Refining a minibinder against a MarR family regulator

A lone tryptophan sits on an early helix of the target, a MarR family transcriptional regulator from Bacillales. Its broad indole ring offers both a surface to pack against and a hydrogen-bond donor. The starting design, a 65-residue minibinder with three helices, meets this ring with its first residue and its third helix.

Target sequence: MERVSGIDEWMESTEYFHYIEQMIERNFKQQYGLSLREFCVLYNLYKQPEKRCKINDLIQSVRLSQSAMSRLVNRLERGETPYVCRNECAQDQRATIICLTDKGIEVAERMMQQYRKLLDKVDFNNIDMLLTATKASLGKE

Starting binder: MSFLQVQFLLYKVKEQKKIVEKAAAKGPTEKIEKMLRILDQAEDALNNNGDSEEVKDLVFELRDA

The two are predicted to dock like this:
């Protein structure tokens, strides 16, 4: 099999990452009733020292539109066991704070453990283009 | 780029910077310094929501450095 260009190699890598994410998404939906994007929000909150951050910082970290983030937060906030809650800053009308609930912390920890287990089964060696590039450049110093 | 791809590339950029920095400590060259600049640019692009084509070009530039 012949490769036509480096673009093909990049596209194959990108497609492989999408495939891995779809596998993770199916598992999370099946086991937790949550999407991968919802997990990303929970994870980014969990990593904060106080388990909270401004919604605008979440938008940057998760790379969602403002409207998509708002809908996602609404889903996490509603239901019998809310995973997040909102607090508004009285002095900054745009500084909505999103906080993990105790249940949000618990589910984030379980999902982080499952995420690690799923990724442990993935072979990343064939798609490590940065390692390949570094070795090629350093190979003849 | 997907969330997983970005996180993987960020982890690998940091790992490769350490390798190239060790090489620089033994004997900096113009190639090694260029590699470090490219890796810094890749990290910045990944942290600032850089598009897939920008990151792709930097990876290939690293290969050809």
């Amino acid at each position: 099999m012949e490769r036509v260009s480096g673009i093909d190699e990049w596209m194959e890598s990108t497609e492989y990452f999408h495939y891995i994410e779809q596998m993770i998404e199916r598992n999370f939906k099946q086991q937790y009733g949550l999407s991968l994007r919802e997990f990303c929000v929970l994870y980014n909150l969990y990593k904060q020292p106080e388990k909270r951050c401004k919604i605008n910082d979440l938008i940057q970290s998760v790379r969602l539109s403002q409207s998509a983030m708002s809908r996602l937060v609404n889903r996490l906030e509603r239901g019998e066991t809310p995973y997040v809650c909102r607090n508004e800053c009285a002095q900054d009308q745009r500084a909505t704070i999103i906080c993990l609930t105790d249940k949000g912390i618990e589910v984030a920890e379980r999902m982080m453990q499952q995420y690690r287990k799923l990724l442990d089964k993935v072979d990343f060696n064939n798609i490590d283009m940065l390692l390949t590039a570094t070795k090629a450049s350093l190979g003849k110093e | 780029m997907s969330f997983l791809q970005v996180q993987f590339l960020l982890y690998k950029v940091k790992e490769q910077k350490k390798i190239v920095e060790k090489a620089a400590a033994k004997g900096p060259t113009e190639k090694i310094e260029k590699m470090l600049r490219i890796l810094d640019q890749a990290e910045d692009a990944l942290n600032n929501n850089g598009d897939s084509e920008e990151v792709k070009d930097l990876v290939f530039e690293l290969r050809d450095a």

Every structure described here is a computed model of the binder on its target, and every outcome is a prediction drawn from those models, not a measurement. Mutations are always in the binder. Each mutant is built on and compared with the template, the best design so far, beginning with the starting binder.

Mutant 1 changes L to Q at position 4, early in the first helix. The leucine rests against target F17, I20, E21 and L119, and its backbone hydrogen-bonds to that glutamate. The mutation is expected to reduce affinity sharply. No reliable bound arrangement emerges, so there are no new contacts to read. Possibly the glutamine puts its amide among hydrophobic side chains, where it cannot find suitable partners.

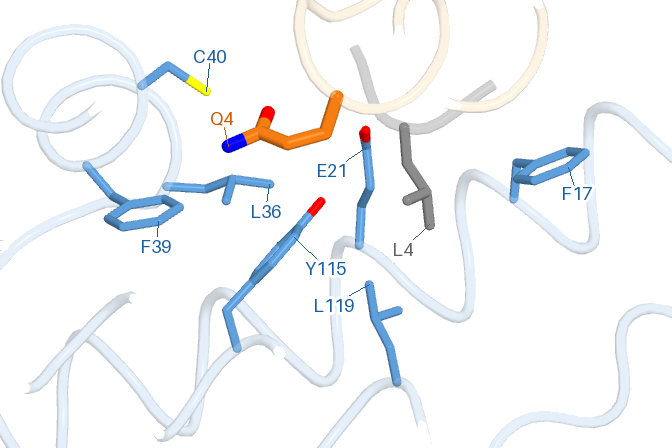
L to Q at position 4, overlaid on the template's pose, with the old side chain gray, the new one orange and target residues, including F17, E21 and L119, blue. Throughout, dashed lines are the polar contacts of just the one model drawn; the text counts only contacts that most of the models share.

Mutant 2 changes Q to S at position 16, further along the first helix. The glutamine touches target L130, L131 and T134 and hydrogen-bonds to the threonine. This is expected to help, and the mutant becomes the template. Serine keeps the bond to target T134 while letting go of both leucines. Binder E15 now lies against target L131 and no longer sits near the like charge of target D128, while binder L62 gains contact with target L130 and T134. Although binder R63 loses a backbone hydrogen bond, the shorter side chain probably lets the helices settle together more comfortably.

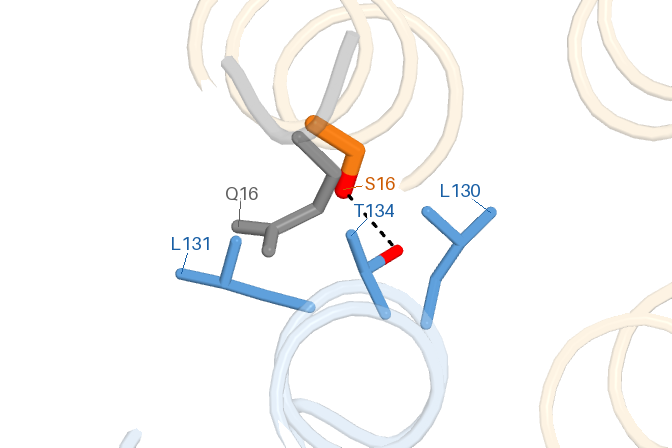
Q to S at position 16, with target L130, L131 and T134.

Mutant 3 combines I to L at position 19, S to I at position 52 and L to N at position 62. Binder I19 only grazes the target, S52 hydrogen-bonds to target W10, and L62 lies against target L130, A133 and T134. Together the mutations are expected to hurt badly, and the binder cannot be placed with confidence. Removing a hydroxyl beside the tryptophan and making a hydrophobic contact polar could both contribute.

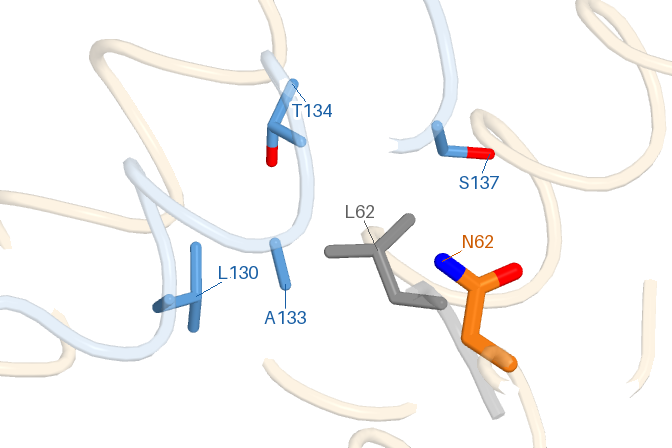
L to N at position 62, overlaid on the template's pose, with target L130, A133, T134 and S137.

Mutant 4 changes F to I at position 60, in the third helix, where the ring covers target G6 and I7. Affinity is expected to fall. Isoleucine reaches only target G6, and gains elsewhere, including a salt bridge from binder R63 to target E9, do not compensate. Lost coverage may be the cost in this template, though that need not make a ring essential in other surroundings.

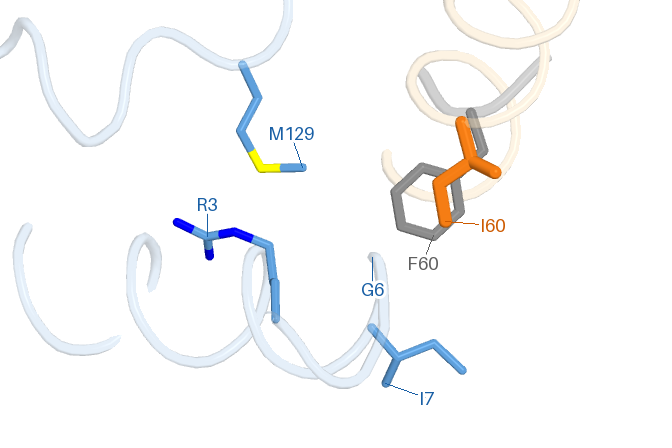
F to I at position 60, with target R3, G6, I7 and M129.

Mutant 5 changes S to M at position 52, the third-helix serine that hydrogen-bonds to target W10. The swap is expected to hurt. Methionine still touches the tryptophan, but the hydrogen bond is gone. A small polar partner appears to suit this spot better than added hydrophobic bulk.

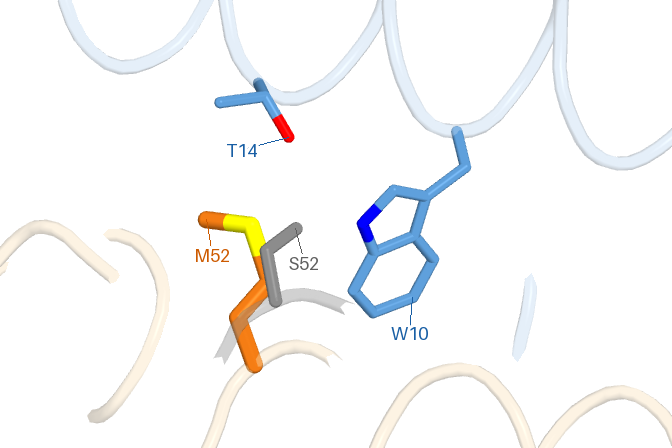
S to M at position 52, with target W10 and T14.

Mutant 6 carries F to Y at position 8, N to I at position 48 and V to L at position 55. Binder F8 nestles against target F17, F124 and D128, binder N48 brushes target R63, and binder V55 touches target W10. A large loss of affinity is expected, and the model gives no dependable complex. The added hydroxyl may fit poorly between the target's phenylalanines, or leucine may crowd the tryptophan, but these effects cannot be separated.

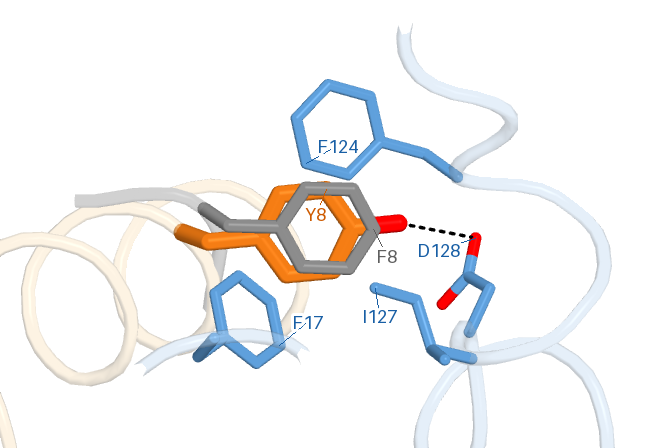
F to Y at position 8, with target F17, F124, I127 and D128.

Mutant 7 brings Q to Y at position 5, S to Y at position 16 and N to H at position 47. The glutamine hydrogen-bonds to target T14 and leans on target F17, the serine bonds to target T134, and the asparagine has no lasting contact. This set is expected to hurt greatly. The binder's placement becomes uncertain, plausibly because bulky rings replace two polar side chains that each fit against a threonine.

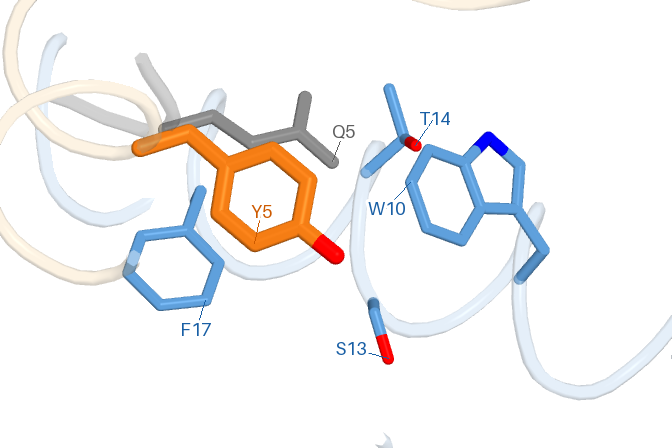
Q to Y at position 5, with target W10, S13, T14 and F17.

Mutant 8 makes K to R at position 12, K to R at position 31 and F to Y at position 60. Binder K12 forms a salt bridge with target D128 and touches target L130. Binder K31, in the second helix, hydrogen-bonds to the backbone of target S137, and binder F60 covers target G6 and I7. The combination is expected to enhance affinity, so all three mutations enter the template. Binder R12 keeps the bridge and adds target L131, R31 pairs with target E141, and Y60 moves onto target M129. Binder T29 also gains a hydrogen bond to target E141. Arginine's reach and broad charged group may suit these acidic partners, although no single mutation can be credited.

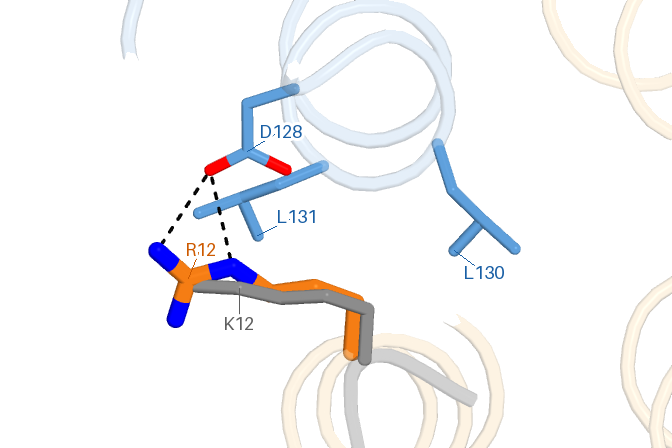
K to R at position 12, with target D128, L130 and L131.

Mutant 9 joins F to D at position 3, L to H at position 4 and R to E at position 63. Binder F3 touches target C40, binder L4 sits among target F17, I20 and L119, and both make backbone hydrogen bonds to target E21. Binder R63 forms a salt bridge with target E9 and touches target A133. These mutations are expected to reduce affinity severely, leaving no trustworthy pose. One likely problem is the new aspartate, which replaces a hydrophobic ring with a negative charge near target E21.

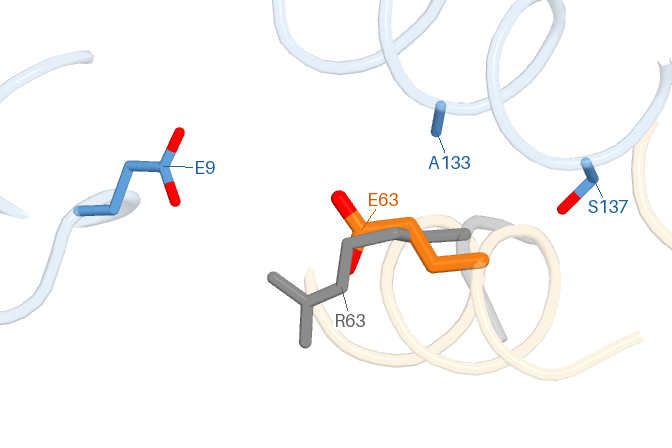
R to E at position 63, overlaid on the template's pose, with target E9, A133 and S137.

Mutant 10 alters the third helix with K to R at position 56, Y to V at position 60 and L to V at position 62. The lysine touches target W10, the tyrosine target M129, and the leucine target L130, A133 and T134. The result is expected to hurt a great deal. Binder R56 adds target I7, V60 shifts to target G6, and V62 keeps the leucine's partners. Elsewhere, binder L9 and R12 both lose target L130, which binder L39 now touches. Shrinking two nearby side chains may disturb how the helices enclose that target leucine.

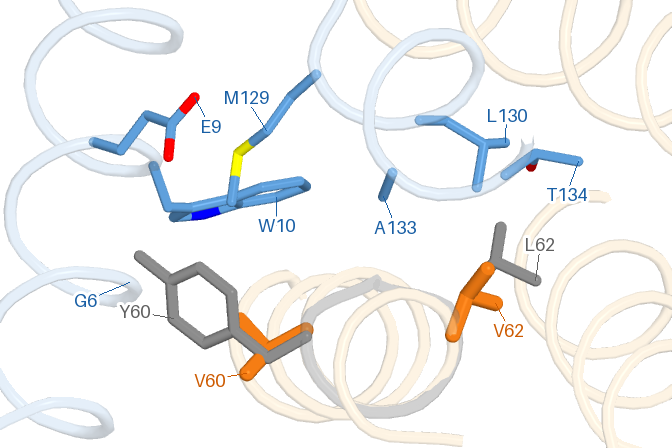
L to V at position 62 and Y to V at position 60, with target residues including G6, M129, L130 and T134.

Mutant 11 carries L to S at position 4, K to R at position 56 and V to I at position 59. The leucine contacts target F17, I20, E21 and L119, the lysine target W10, and the valine target M129 and L130. The trio is expected to help and is carried into the template. Binder S4 keeps the backbone bond and adds hydrogen bonds to target E21 and Y115, while its neighbour F3 gains target F39, Y43 and Y115. Binder R56 stays on target W10, where I59 joins it. Unlike the glutamine of mutant 1, serine may be short enough to satisfy its polar group and let the helix tip draw closer. The extra packing on the tryptophan could matter as well.

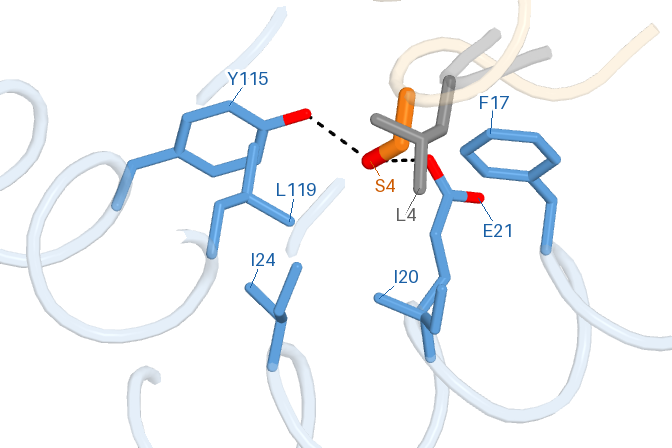
L to S at position 4, with target residues including F17, E21 and Y115.

Mutant 12 combines I to L at position 32, N to G at position 49 and R to E at position 63. Binder I32 touches target E141, the loop residue N49 hydrogen-bonds to target Q60 and R63, and the binder's own R63 pairs with target E9. This mutant is expected to reduce affinity. The leucine and glycine scarcely reach the target, and the glutamate loses the salt bridge without finding another. Binder Y60 also leaves target M129. Several uncompensated losses probably add up.

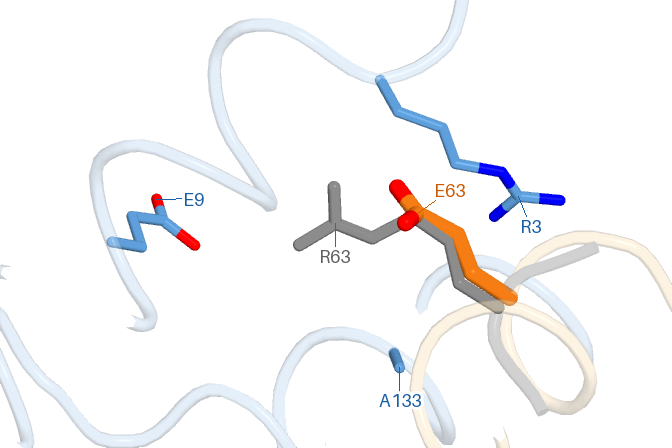
R to E at position 63, with target R3, E9 and A133.

Mutant 13 makes Y to D at position 11, Y to V at position 60 and R to E at position 63. Binder Y11 has no consistent target contact, Y60 rests on target M129, and R63 pairs with target E9. Together they are expected to enhance affinity, giving a new template. Binder V60 touches target S5, while binder E63 forms a salt bridge with target R3 and hydrogen bonds with target V4 and S5. Each of these two mutations has appeared without the other in a losing mutant, so the smaller valine may make room for the target's N-terminal loop to meet the glutamate. Binder D11 makes no steady contact, leaving any contribution from it unexplained.

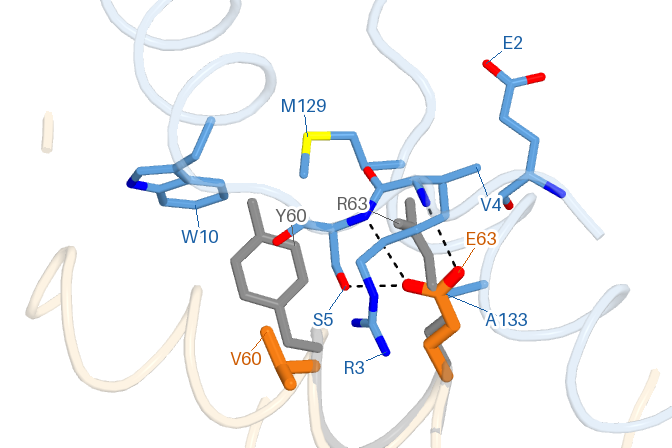
R to E at position 63 and Y to V at position 60, with target residues including R3, V4, S5 and A133.

Mutant 14 changes L to Y at position 9, where the first helix touches both target W10 and target L130. This single mutation is expected to hurt severely, and no convincing complex forms in the model. The space between those target residues probably accommodates leucine but not a longer, rigid ring with a polar tip.

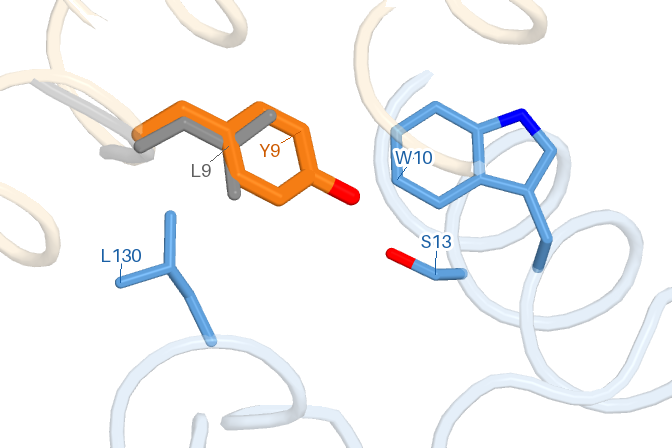
L to Y at position 9, overlaid on the template's pose, with target W10, S13 and L130.

Mutant 15 brings R to K at position 12, R to Y at position 31 and R to E at position 56. The first two arginines form salt bridges with target D128 and E141, respectively, and the third lies against target W10. Affinity is expected to drop steeply, with the binder's position left unresolved. Earlier templates tolerate lysine at position 12, so suspicion falls more on the lost charge at position 31 and the reversed charge at position 56.

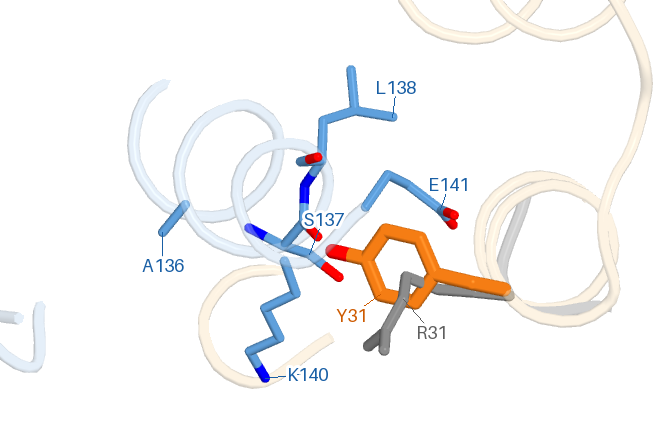
R to Y at position 31, overlaid on the template's pose, with target residues including S137, K140 and E141.

Mutant 16 joins Q to L at position 5, R to F at position 56 and E to N at position 63. The glutamine hydrogen-bonds to target T14, the arginine touches target W10, and the glutamate holds target R3, V4 and S5. The set is expected to reduce affinity greatly. The binder shifts, putting its L5 against target Y19 and its F56 against target I20, M23, V122 and M129, while its N63 has no hold on the N-terminal loop. Trading specific polar contacts for hydrophobic surface may encourage this different, poorer fit.

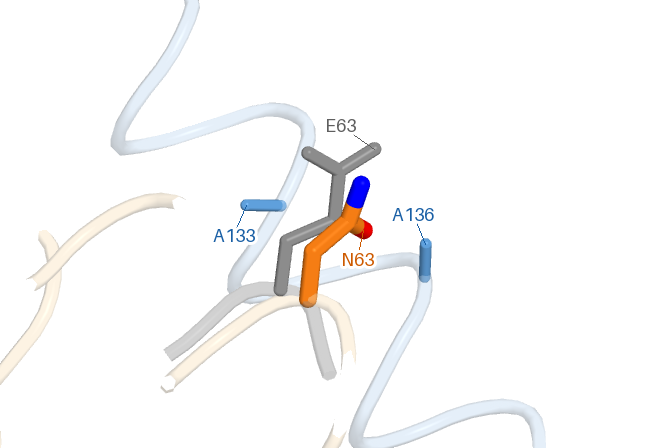
E to N at position 63, with the template overlaid on the new pose, beside target A133 and A136.

The best design is mutant 13, which also inherits changes from mutants 2, 8 and 11 and is predicted to bind far better than the starting binder. It differs from the start in having S4, D11, R12, S16, R31, R56, I59, V60 and E63.

Final binder: MSFSQVQFLLDRVKESKKIVEKAAAKGPTERIEKMLRILDQAEDALNNNGDSEEVRDLIVELEDA

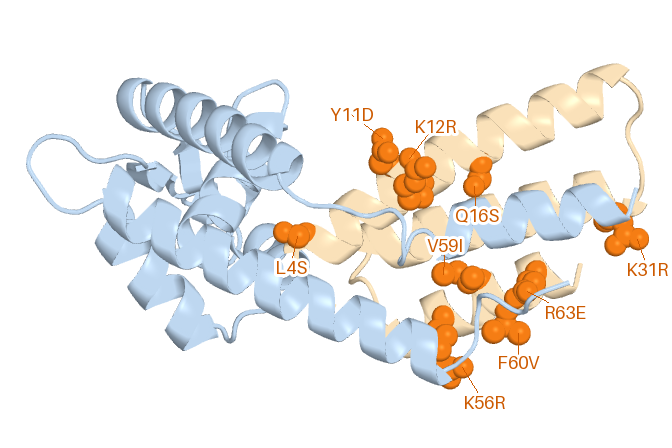
The whole final complex, with the target pale blue, the binder pale orange and the side chains that differ from the start as orange spheres.

The predictions favor a binder that wraps target W10 and L130 in well-fitted aliphatic side chains, supplied by binder L9, V55, I59 and L62. Beside the tryptophan, they favor a small hydrogen-bonding residue at position 52 and a long, positively charged one at position 56. On the first helix, binder F3 and F8 meet the target's aromatic patches, serines at positions 4 and 16 bond to target E21 and T134, respectively, and binder Q5 bonds to target T14.

Around the rim, the models favor complementary charges: arginines at positions 12 and 31 for target D128 and E141, and glutamate at position 63, accompanied by valine at position 60, for target R3. The clearest things to avoid are glutamine at position 4, tyrosine at position 9 and methionine at position 52, each tested alone. Isoleucine at position 60 is also unfavorable in the one template where it is tried. Combined mutants argue, less directly, against bulky rings at positions 5 and 16, acidic residues at positions 3 and 56, and a smaller or polar side chain at position 62.